User: The target is toxin CcdB from unclassified Xanthomonadales, and the binder is an antibody Fv with a heavy chain (HC) and a light chain (LC), each numbered sequentially.
Target sequence: MVIRRFDVYRNPEPRSTRSFPYLLVIQSELLDALPTVVVVPLVRTSMLGGRPAERLNPELIVDGEKVYMLTQQLGAVSIKSLTKYLSNLDAARDVITLALDFLFTGI
Starting antibody, HC then LC: VH: QVQLVQSGAEVKKPGASVKVSCKASGYTFTLPPIHWVRQAPGQGLEWIGEFITRDDETNYNEKFKSKATMTVDTSTNTAYMELSSLRSEDTAVYYCASLLVDLDGSFKAYWGQGTLVTVSS VL: DIQMTQSPSSLSASVGDRVTITCSASSSVGSVYWYQQKPGKAPKLLIYDTDSLQSGVPSRFSGSGSGTDYTFTISSLQPEDIATYYCQQLDYLPLTFGQGTKVEIK

Folding the sequences together gives this model.
Amino acid sequence: MVIRRFDVYRNPEPRSTRSFPYLLVIQSELLDALPTVVVVPLVRTSMLGGRPAERLNPELIVDGEKVYMLTQQLGAVSIKSLTKYLSNLDAARDVITLALDFLFTGI
Amino acid sequence: QVQLVQSGAEVKKPGASVKVSCKASGYTFTLPPIHWVRQAPGQGLEWIGEFITRDDETNYNEKFKSKATMTVDTSTNTAYMELSSLRSEDTAVYYCASLLVDLDGSFKAYWGQGTLVTVSS
Amino acid sequence: DIQMTQSPSSLSASVGDRVTITCSASSSVGSVYWYQQKPGKAPKLLIYDTDSLQSGVPSRFSGSGSGTDYTFTISSLQPEDIATYYCQQLDYLPLTFGQGTKVEIK
């Protein structure tokens, strides 16, 4: 099935659910022929030890939970591993896109 | 470098209370979650609870809910744990620890040096 | 509450021996964390997320497992590895530790 940009999935890795609960899809759905998808980990705001960078690590809301987008920790995962869909954060597209632009261009 | 420095050893009589402090140094942002762990002499580690600073939220192990009170002073980056109605079985080393995720995604654990609380008549 | 049971509770081995400690959870957890504690010192995290080695920890330490069954291994025991080792789960409150495994040199 098509994974859409800004979909949020539960992290499929057996990790602490207190730290990295969610993955944010940042890849365009127009690239749906690829077997992998680029994601950004979301960390609960309560668990982050370092200072979030204002533009790079924006605060987002997933199912009522506050998270930081760890943009600099983006990676690729198998599309088959993403099975637990939660929500879509298109409403925060400007903030997410600004973080991605800052990561890649510094502007 | 993040360090957790705890207050010194305490000797108390049964029925008294004690307040152990845990000061974070080397940290330039909001104090991360602080956990409290005890270790009775010759025994293992036992989780007392956590204070989640950013959410002003506490979670206690039910075993300690009536014994321990955890607070944080964000102006000094110091966590406190008060133990009330001390009994001899409360004699232990009490640790503070910060369990967190860094900006590189790695998990980190920072431990204080421990505070010996001795309860004797 | 998730009970974490370590085995053995103590062991004695020679320098160079392979040492294996198991940690069994009373119900499934996502991962475990392994600590080393030397006498008079605070616990030190060696392995996080079951199999990830903490920075500065020697490669002779390793972890594995999933679900309820987890293993900690020292591939070649060194004299400085004399300590008590604890597993911990962080997925469910209350957070719980194993009872510890004391490792000594013969």
């Amino acid at each position: 099935m098509v994974i859409r940009r800004f979909d949020v999935y539960r992290n499929p890795e057996p990790r602490s659910t207190r730290s990295f609960p969610y993955l944010l899809v940042i890849q365009s759905e127009l690239l749906d022929a690829l077997p992998t998808v680029v994601v950004v980990p979301l960390v609960r705001t309560s668990m982050l030890g370092g200072r979030p960078a204002e533009r790079l690590n924006p605060e987002l809301i997933v199912d009522g939970e506050k998270v930081y987008m760890l943009t600099q920790q983006l990676g690729a995962v198998s599309i088959k591993s993403l099975t637990k869909y939660l929500s879509n954060l298109d409403a925060a597209r400007d903030v997410i896109t600004l973080a991605l632009d800052f990561l890649f261009t510094g502007i | 470098q993040v360090q957790l420095v705890q207050s010194g050893a305490e000797v108390k009589k049964p029925g008294a209370s004690v307040k152990v402090s845990c000061k974070a140094s080397g940290y330039t942002f909001t104090l991360p979650p602080i956990h409290w762990v005890r270790q009775a002499p010759g025994q293992g580690l036992e989780w007392i609870g956590e204070f989640i600073t950013r959410d002003d939220e506490t979670n206690y192990n039910e075993k300690f809910k009536s014994k321990a009170t955890m607070t944080v002073d964000t102006s000094t980056n110091t966590a406190y744990m008060e133990l009330s109605s001390l009994r001899s079985e409360d004699t232990a080393v009490y640790y503070c620890a910060s369990l967190l995720v860094d900006l590189d995604g790695s998990f980190k654990a920072y431990w204080g040096q421990g505070t010996l609380v001795t309860v004797s008549s | 509450d998730i009970q974490m049971t370590q085995s053995p509770s103590s062991l004695s081995a020679s320098v160079g021996d392979r040492v294996t400690i198991t940690c069994s959870a009373s119900s499934s957890v996502g991962s475990v964390y392994w600590y080393q504690q030397k006498p008079g010192k605070a616990p030190k995290l060696l392995i996080y997320d079951t199999d990830s080695l903490q920075s500065g920890v020697p490669s002779r330490f390793s972890g594995s497992g999933s679900g309820t069954d987890y293993t900690f291994t020292i591939s070649s025991l060194q004299p400085e590895d004399i300590a008590t080792y604890y597993c911990q789960q962080l997925d469910y409150l209350p957070l719980t530790f194993g009872q510890g495994t004391k490792v000594e040199i013969k």
What kind of protein is this, and where does the antibody sit?

Expert: CcdB is a bacterial toxin that acts on DNA gyrase. The site is mostly loops: Pro14 to Phe20, Thr45 to Pro52, and Gln72 with Gln73, plus strand residues such as Glu59, Lys66 and Tyr68. It mixes positive charge (Arg15, Arg18, Lys66) with a glycine-containing stretch around Met47, Leu48, Gly49 and Gly50. In the starting design, HC covers the 45–52 loop and the glutamines, HC Glu50 forms a salt bridge with target Arg18, and LC Asp49 and Asp91 reach target Arg15 and Thr17. Structures and outcomes here are both computed: binding is judged from the interfaces of predicted structures, not measured.

User: Take a mutant with three HC substitutions: F29S in CDR-H1, R54K in CDR-H2 and L103N in CDR-H3. How does it compare with the starting design?

Expert: It is a poorer predicted binder, so the starting design remains the running best. There, HC Phe29 lies against target Arg51 and Pro52, HC Arg54 hydrogen-bonds to the backbone of Thr45, and HC Leu103 covers Leu48 and Gly50 while its own backbone bonds to Gln72. The mutant has no reliable placement, so its new contacts can't be read. Swapping two greasy side chains for small polar ones probably costs nonpolar contact, but the three substitutions can't be separated.

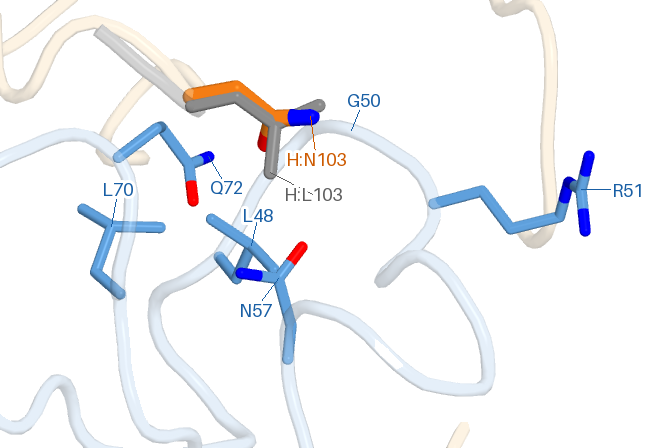
HC L103N, with the old side chain in gray, the new one in orange and target residues Leu48, Gly50, Arg51, Asn57, Leu70 and Gln72 in blue. Here and below, any dashes link polar atoms that lie close in one sampled model; the discussion ignores those that don't recur across predictions.

User: Now HC R54K appears again, this time with HC G105A in CDR-H3 and LC G30S in CDR-L1. What happens?

Expert: Predicted binding is stronger, and all three substitutions are carried forward. HC Lys54 gives up the bond to the Thr45 backbone but rests on target Thr45 and Ser46. HC Ala105 now makes real contact with Phe20 and Gln73, where Gly105 only grazed them. LC Ser30 lies lightly along Pro14 to Thr17, while LC Asp91 loses its bond to the Thr17 backbone. Alanine's extra methyl plausibly helps fill space beside Phe20, though the gain belongs to the set.

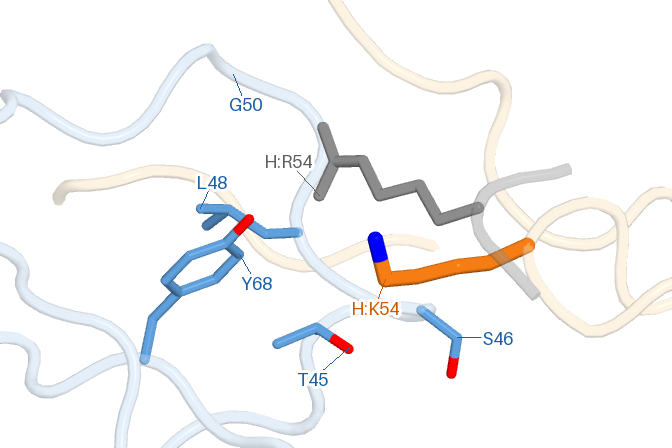
HC R54K beside target residues Thr45, Ser46, Leu48, Gly50 and Tyr68.

User: What about HC E50V in CDR-H2 together with LC S30R in CDR-L1?

Expert: This mutant is expected to reduce affinity greatly, and neither substitution is kept. In the running best, HC Glu50 pairs with target Arg18, while LC Ser30 makes only light contact with Pro14 to Thr17. No trustworthy pose emerges for the mutant. The likely problem is charge: valine can't pair with Arg18, and a new arginine arrives near target Arg15. Which matters more is unresolved.

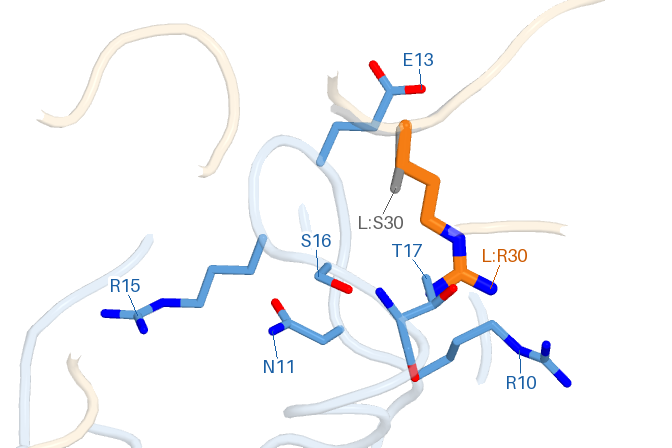
LC S30R, laid onto the earlier design's pose, near target residues Arg10, Asn11, Glu13, Arg15, Ser16 and Thr17.

User: Consider a single substitution, HC L100Y in CDR-H3, where Leu100 sits on target Gly49.

Expert: It is a better predicted binder, and Tyr100 joins the running best. Because it is the only substitution, the gain is its own. Tyr100 still sits on Gly49, and neighbors shift: HC Pro32 also reaches Gly49, HC Ile52 reaches Ser46 and HC Leu103 reaches Arg51, while HC Val101 leaves Val43. A broad aromatic ring probably suits the flat surface that a glycine offers.

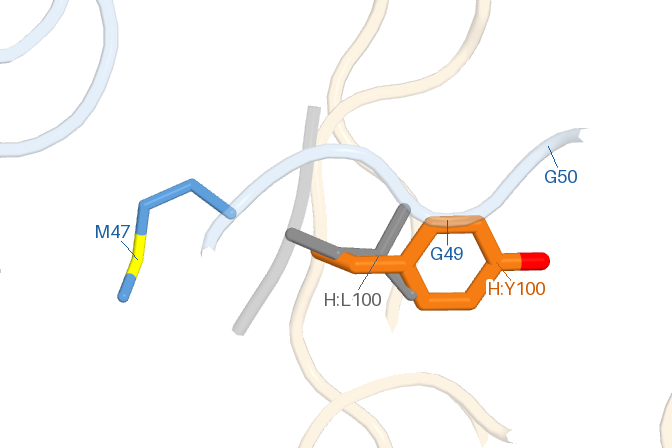
HC L100Y over target residues Met47, Gly49 and Gly50.

User: Next, three substitutions at once: HC I52G in CDR-H2, HC D102I in CDR-H3 and LC S31T in CDR-L1.

Expert: Predicted binding is weaker, and the running best stands. HC Ile52 had covered target Ser46, and Gly52 keeps no steady contact. HC residue 102 merely grazes the Leu48–Gly50 stretch both before and after. LC Ser31 had bonded to the Arg15 backbone, whereas Thr31 only rests against Arg15. HC Phe29 also loses Arg51 and Pro52. Losing the side chain at HC 52 is a plausible cost, but the blame can't be divided.

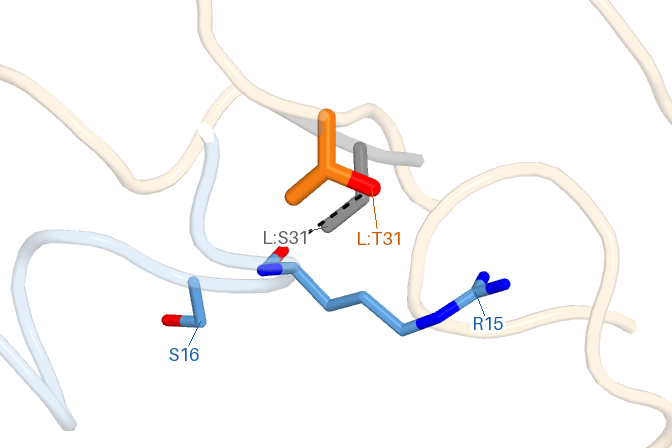
LC S31T next to target residues Arg15 and Ser16.

User: And HC Y100F in CDR-H3, with LC D49K in CDR-L2 and LC D91T in CDR-L3?

Expert: Much weaker predicted binding; none of the three is adopted. Before the change, HC Tyr100 covers target Gly49, LC Asp49 lies against Arg15, and LC Asp91 hydrogen-bonds to Thr17, including its backbone. The mutant's pose is too uncertain to show what replaces these. A lysine facing Arg15 would be expected to repel it, but the phenylalanine and threonine may contribute too.

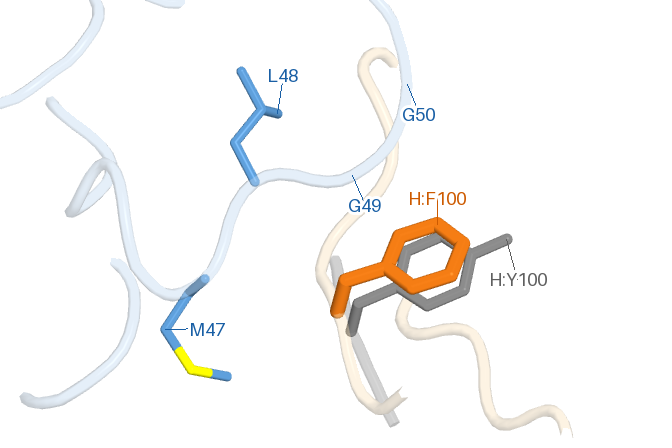
HC Y100F beside target residues Met47, Leu48, Gly49 and Gly50.

User: Staying on LC, how does S30D in CDR-L1 with D49Y in CDR-L2 fare?

Expert: This pair is expected to enhance affinity, and both substitutions enter the running best. LC Ser30 had bonded to the Pro14 backbone; Asp30 instead bonds to Thr17, both side chain and backbone. LC Tyr49 stays against Arg15, as Asp49 did. An aromatic ring can stack on an arginine side chain, which may offset the lost opposite charge, though the two effects aren't isolated.

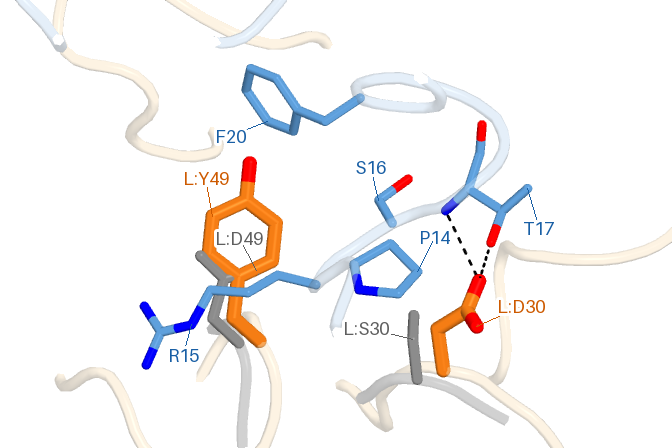
LC S30D and D49Y with target residues Pro14, Arg15, Ser16, Thr17 and Phe20.

User: What does HC I52V in CDR-H2 do alongside LC L93P in CDR-L3?

Expert: Essentially nothing: predicted affinity is about unchanged, so the running best keeps Ile52 and Leu93. HC Val52 covers target Ser46 just as Ile52 did, and LC Pro93 grazes Arg18 just as Leu93 did. Valine is also a branched nonpolar side chain, only slightly smaller, which fits the flat result.

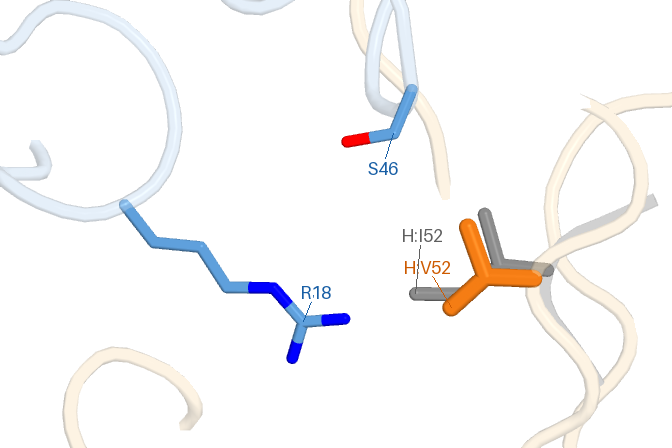
HC I52V near target residues Arg18 and Ser46.

User: Then HC P33A in CDR-H1, with LC D30S returning serine to CDR-L1?

Expert: The mutant is a better predicted binder, and both substitutions are carried forward. HC Ala33 touches target Ser46 as lightly as Pro33 did, but neighboring HC Pro32 now covers Ser46, Met47 and Leu48. LC Ser30 keeps both of Asp30's hydrogen bonds to Thr17. HC Phe29 loses Pro52. The smaller alanine may let the loop settle closer, but the gain can't be assigned to either change alone.

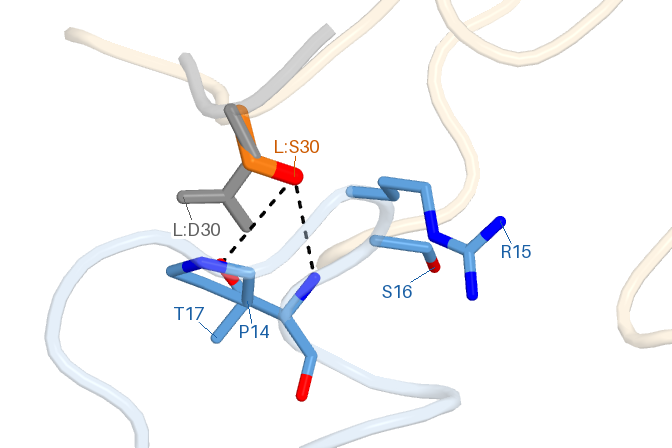
LC D30S with target residues Pro14, Arg15, Ser16 and Thr17.

User: Now two LC substitutions, S31E in CDR-L1 and Y49N in CDR-L2.

Expert: Predicted binding is far weaker, and the running best is unchanged. The contacts don't fully explain why. LC Glu31 swaps Ser31's bond to the Arg15 backbone for contacts with Arg15 and Ser16 and bonds to Thr17 and the Arg18 backbone. LC Asn49 bonds to the Arg15 backbone and still touches Arg15 and Ser16, but loses Phe20, which Tyr49 had covered. The missing aromatic surface is one candidate. On HC, Lys54 also leaves Tyr68.

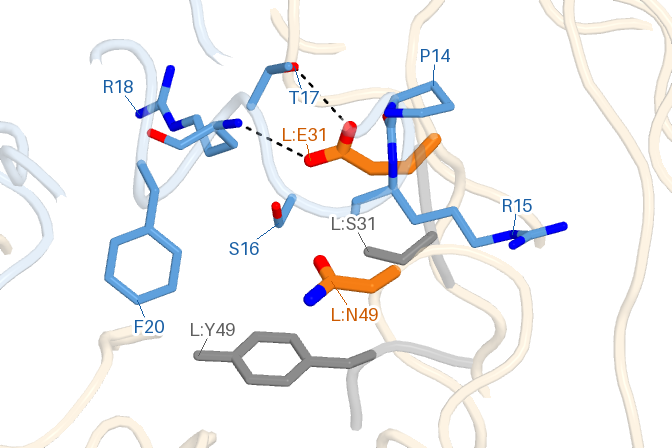
LC S31E and Y49N with target residues Pro14, Arg15, Ser16, Thr17, Arg18 and Phe20.

User: What if HC carries larger side chains, P32W in CDR-H1 and V101F in CDR-H3?

Expert: That mutant is expected to reduce affinity sharply, so Pro32 and Val101 stay. HC Pro32 had covered target Ser46 through Gly49; Trp32 shifts to Gly49 and Gly50, with a bond to the Gly50 backbone. HC Phe101 keeps the backbone pairing with Met47 and Gly49 and adds Ser16 and Ser19, but drops Leu48. The salt bridge from HC Asp55 to Lys66 disappears as well. Extra bulk in an already filled interface is the likely trouble, from one side chain or both.

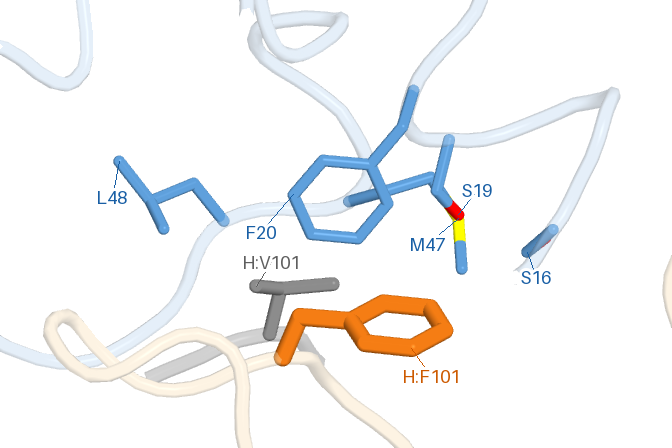
HC V101F among target residues Ser16, Ser19, Phe20, Met47 and Leu48.

User: How about HC Y100V in CDR-H3 with LC S30A in CDR-L1?

Expert: It is a poorer predicted binder, and the running best holds. HC Val100 only grazes target Met47 and Gly49, where Tyr100 had settled on Gly49. LC Ala30 touches Ser16 but loses both hydrogen bonds to Thr17, since its side chain has no polar group. Either loss could matter, and they come together here.

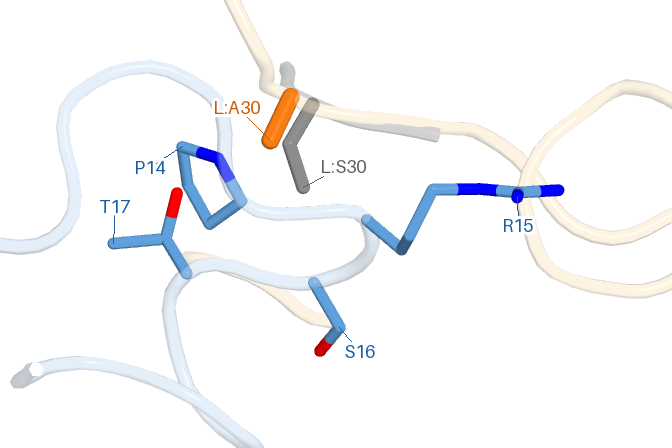
LC S30A near target residues Pro14, Arg15, Ser16 and Thr17.

User: And LC Y33V in CDR-L1 with LC D91F in CDR-L3?

Expert: Predicted binding drops a great deal; neither substitution is retained. LC Tyr33 only skimmed target Ser16, and Val33 has no lasting contact. LC Asp91 had bonded to the Thr17 backbone, while Phe91 merely lies against Thr17. LC Ser30 loses its own bond to that backbone, and LC Tyr49 loses Phe20. Replacing a charged, bonding side chain with a nonpolar one is a plausible cause, though Y33V may share it.

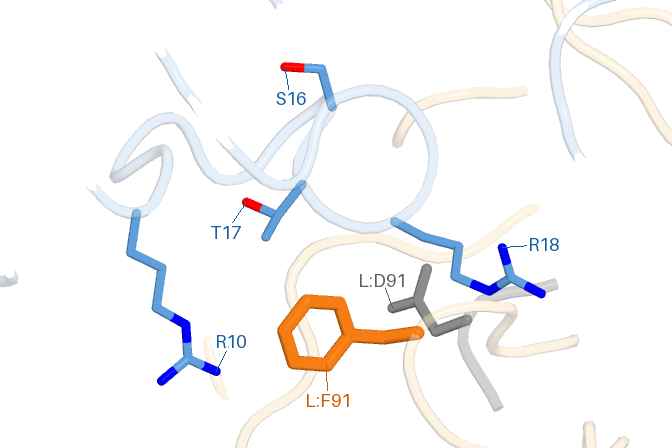
LC D91F with target residues Arg10, Ser16, Thr17 and Arg18.

User: Consider HC L103I in CDR-H3 combined with LC L93K in CDR-L3.

Expert: The result is a much poorer predicted binder, and the running best remains. The whole pose shifts. HC Leu103 had covered target Leu48, Gly50 and Arg51; Ile103 keeps only Leu48, and its backbone bonds to Gln73 instead of Gln72. LC Leu93 had rested on Arg18, but Lys93 finds no stable contact, and HC Glu50 loses its salt bridge with Arg18. Like charges at Lys93 and Arg18 probably repel, but L103I can't be excluded.

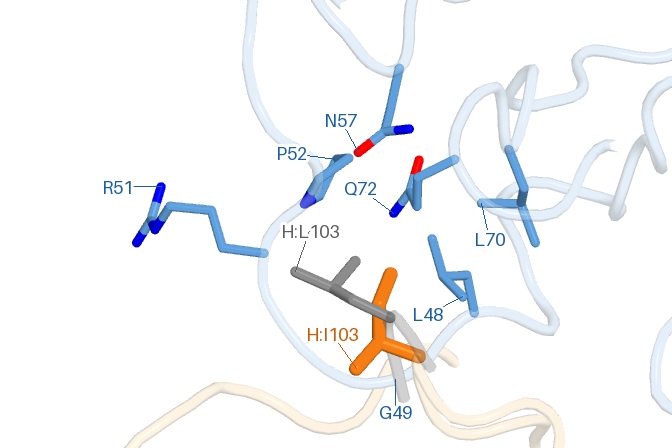
HC L103I around target residues Leu48, Gly49, Arg51, Pro52, Asn57, Leu70 and Gln72.

User: What does LC L93N do by itself?

Expert: Predicted affinity stays about the same, so Leu93 is kept. Asn93 trades Leu93's contact with target Arg18 for a hydrogen bond to it, and LC Ser30 and Asp91 gain contact with Ser16 and Thr17. A neutral polar side chain seems to serve as well as a nonpolar one here.

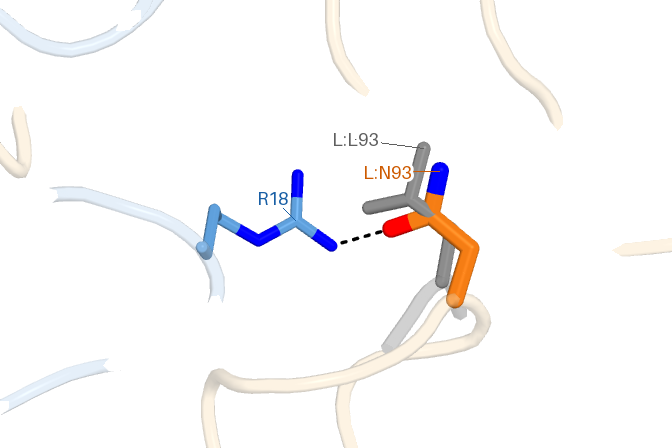
LC L93N beside target residue Arg18.

User: Which design stands at the end?

Expert: The best is the mutant that brought in HC P33A and LC D30S. Relative to the start it carries HC P33A, R54K, L100Y and G105A, and LC G30S and D49Y. Its predicted binding is far stronger than the starting design's, with a confidently modelled interface, though real binding is unknown.
Final sequence, HC then LC: VH: QVQLVQSGAEVKKPGASVKVSCKASGYTFTLPAIHWVRQAPGQGLEWIGEFITKDDETNYNEKFKSKATMTVDTSTNTAYMELSSLRSEDTAVYYCASLYVDLDASFKAYWGQGTLVTVSS VL: DIQMTQSPSSLSASVGDRVTITCSASSSVSSVYWYQQKPGKAPKLLIYYTDSLQSGVPSRFSGSGSGTDYTFTISSLQPEDIATYYCQQLDYLPLTFGQGTKVEIK

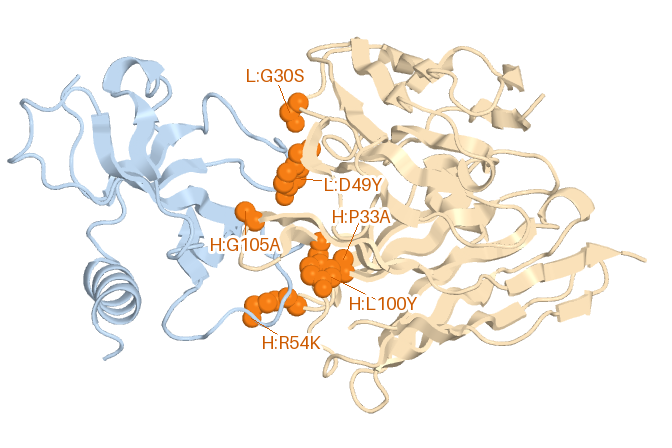
The whole final complex, target in pale blue and binder in pale orange, with side chains that differ from the start as orange spheres.

User: So what does this target want from a binder?

Expert: Around target Ser46 to Arg51, the predictions favor a snug, mostly nonpolar HC surface: Pro32, a branched nonpolar residue at 52, Val101 and Leu103. Position 100 favors tyrosine, which beats leucine on its own; phenylalanine and valine fare worse only in combinations. Small alanines at 33 and 105 appear in improved designs, but never alone.

For the charged residues, the predictions favor keeping HC Glu50 opposite target Arg18. In the final model, HC Asp55 pairs with Lys66 and HC Lys54 with Glu59.

On LC, small polar Ser30 and Ser31 and acidic Asp91 suit the Arg15–Thr17 loop through hydrogen bonds. Tyr49 suits Arg15 and Phe20. Position 93 tolerates leucine, proline or asparagine.

What to avoid, with the doubt that comes from combined substitutions: added positive charge on LC near Arg15 and Arg18, loss of HC Glu50, oversized side chains at HC 32 and 101, and nonpolar replacements at LC 30 and 91. More contacts alone don't guarantee a better prediction, as LC S31E with Y49N shows.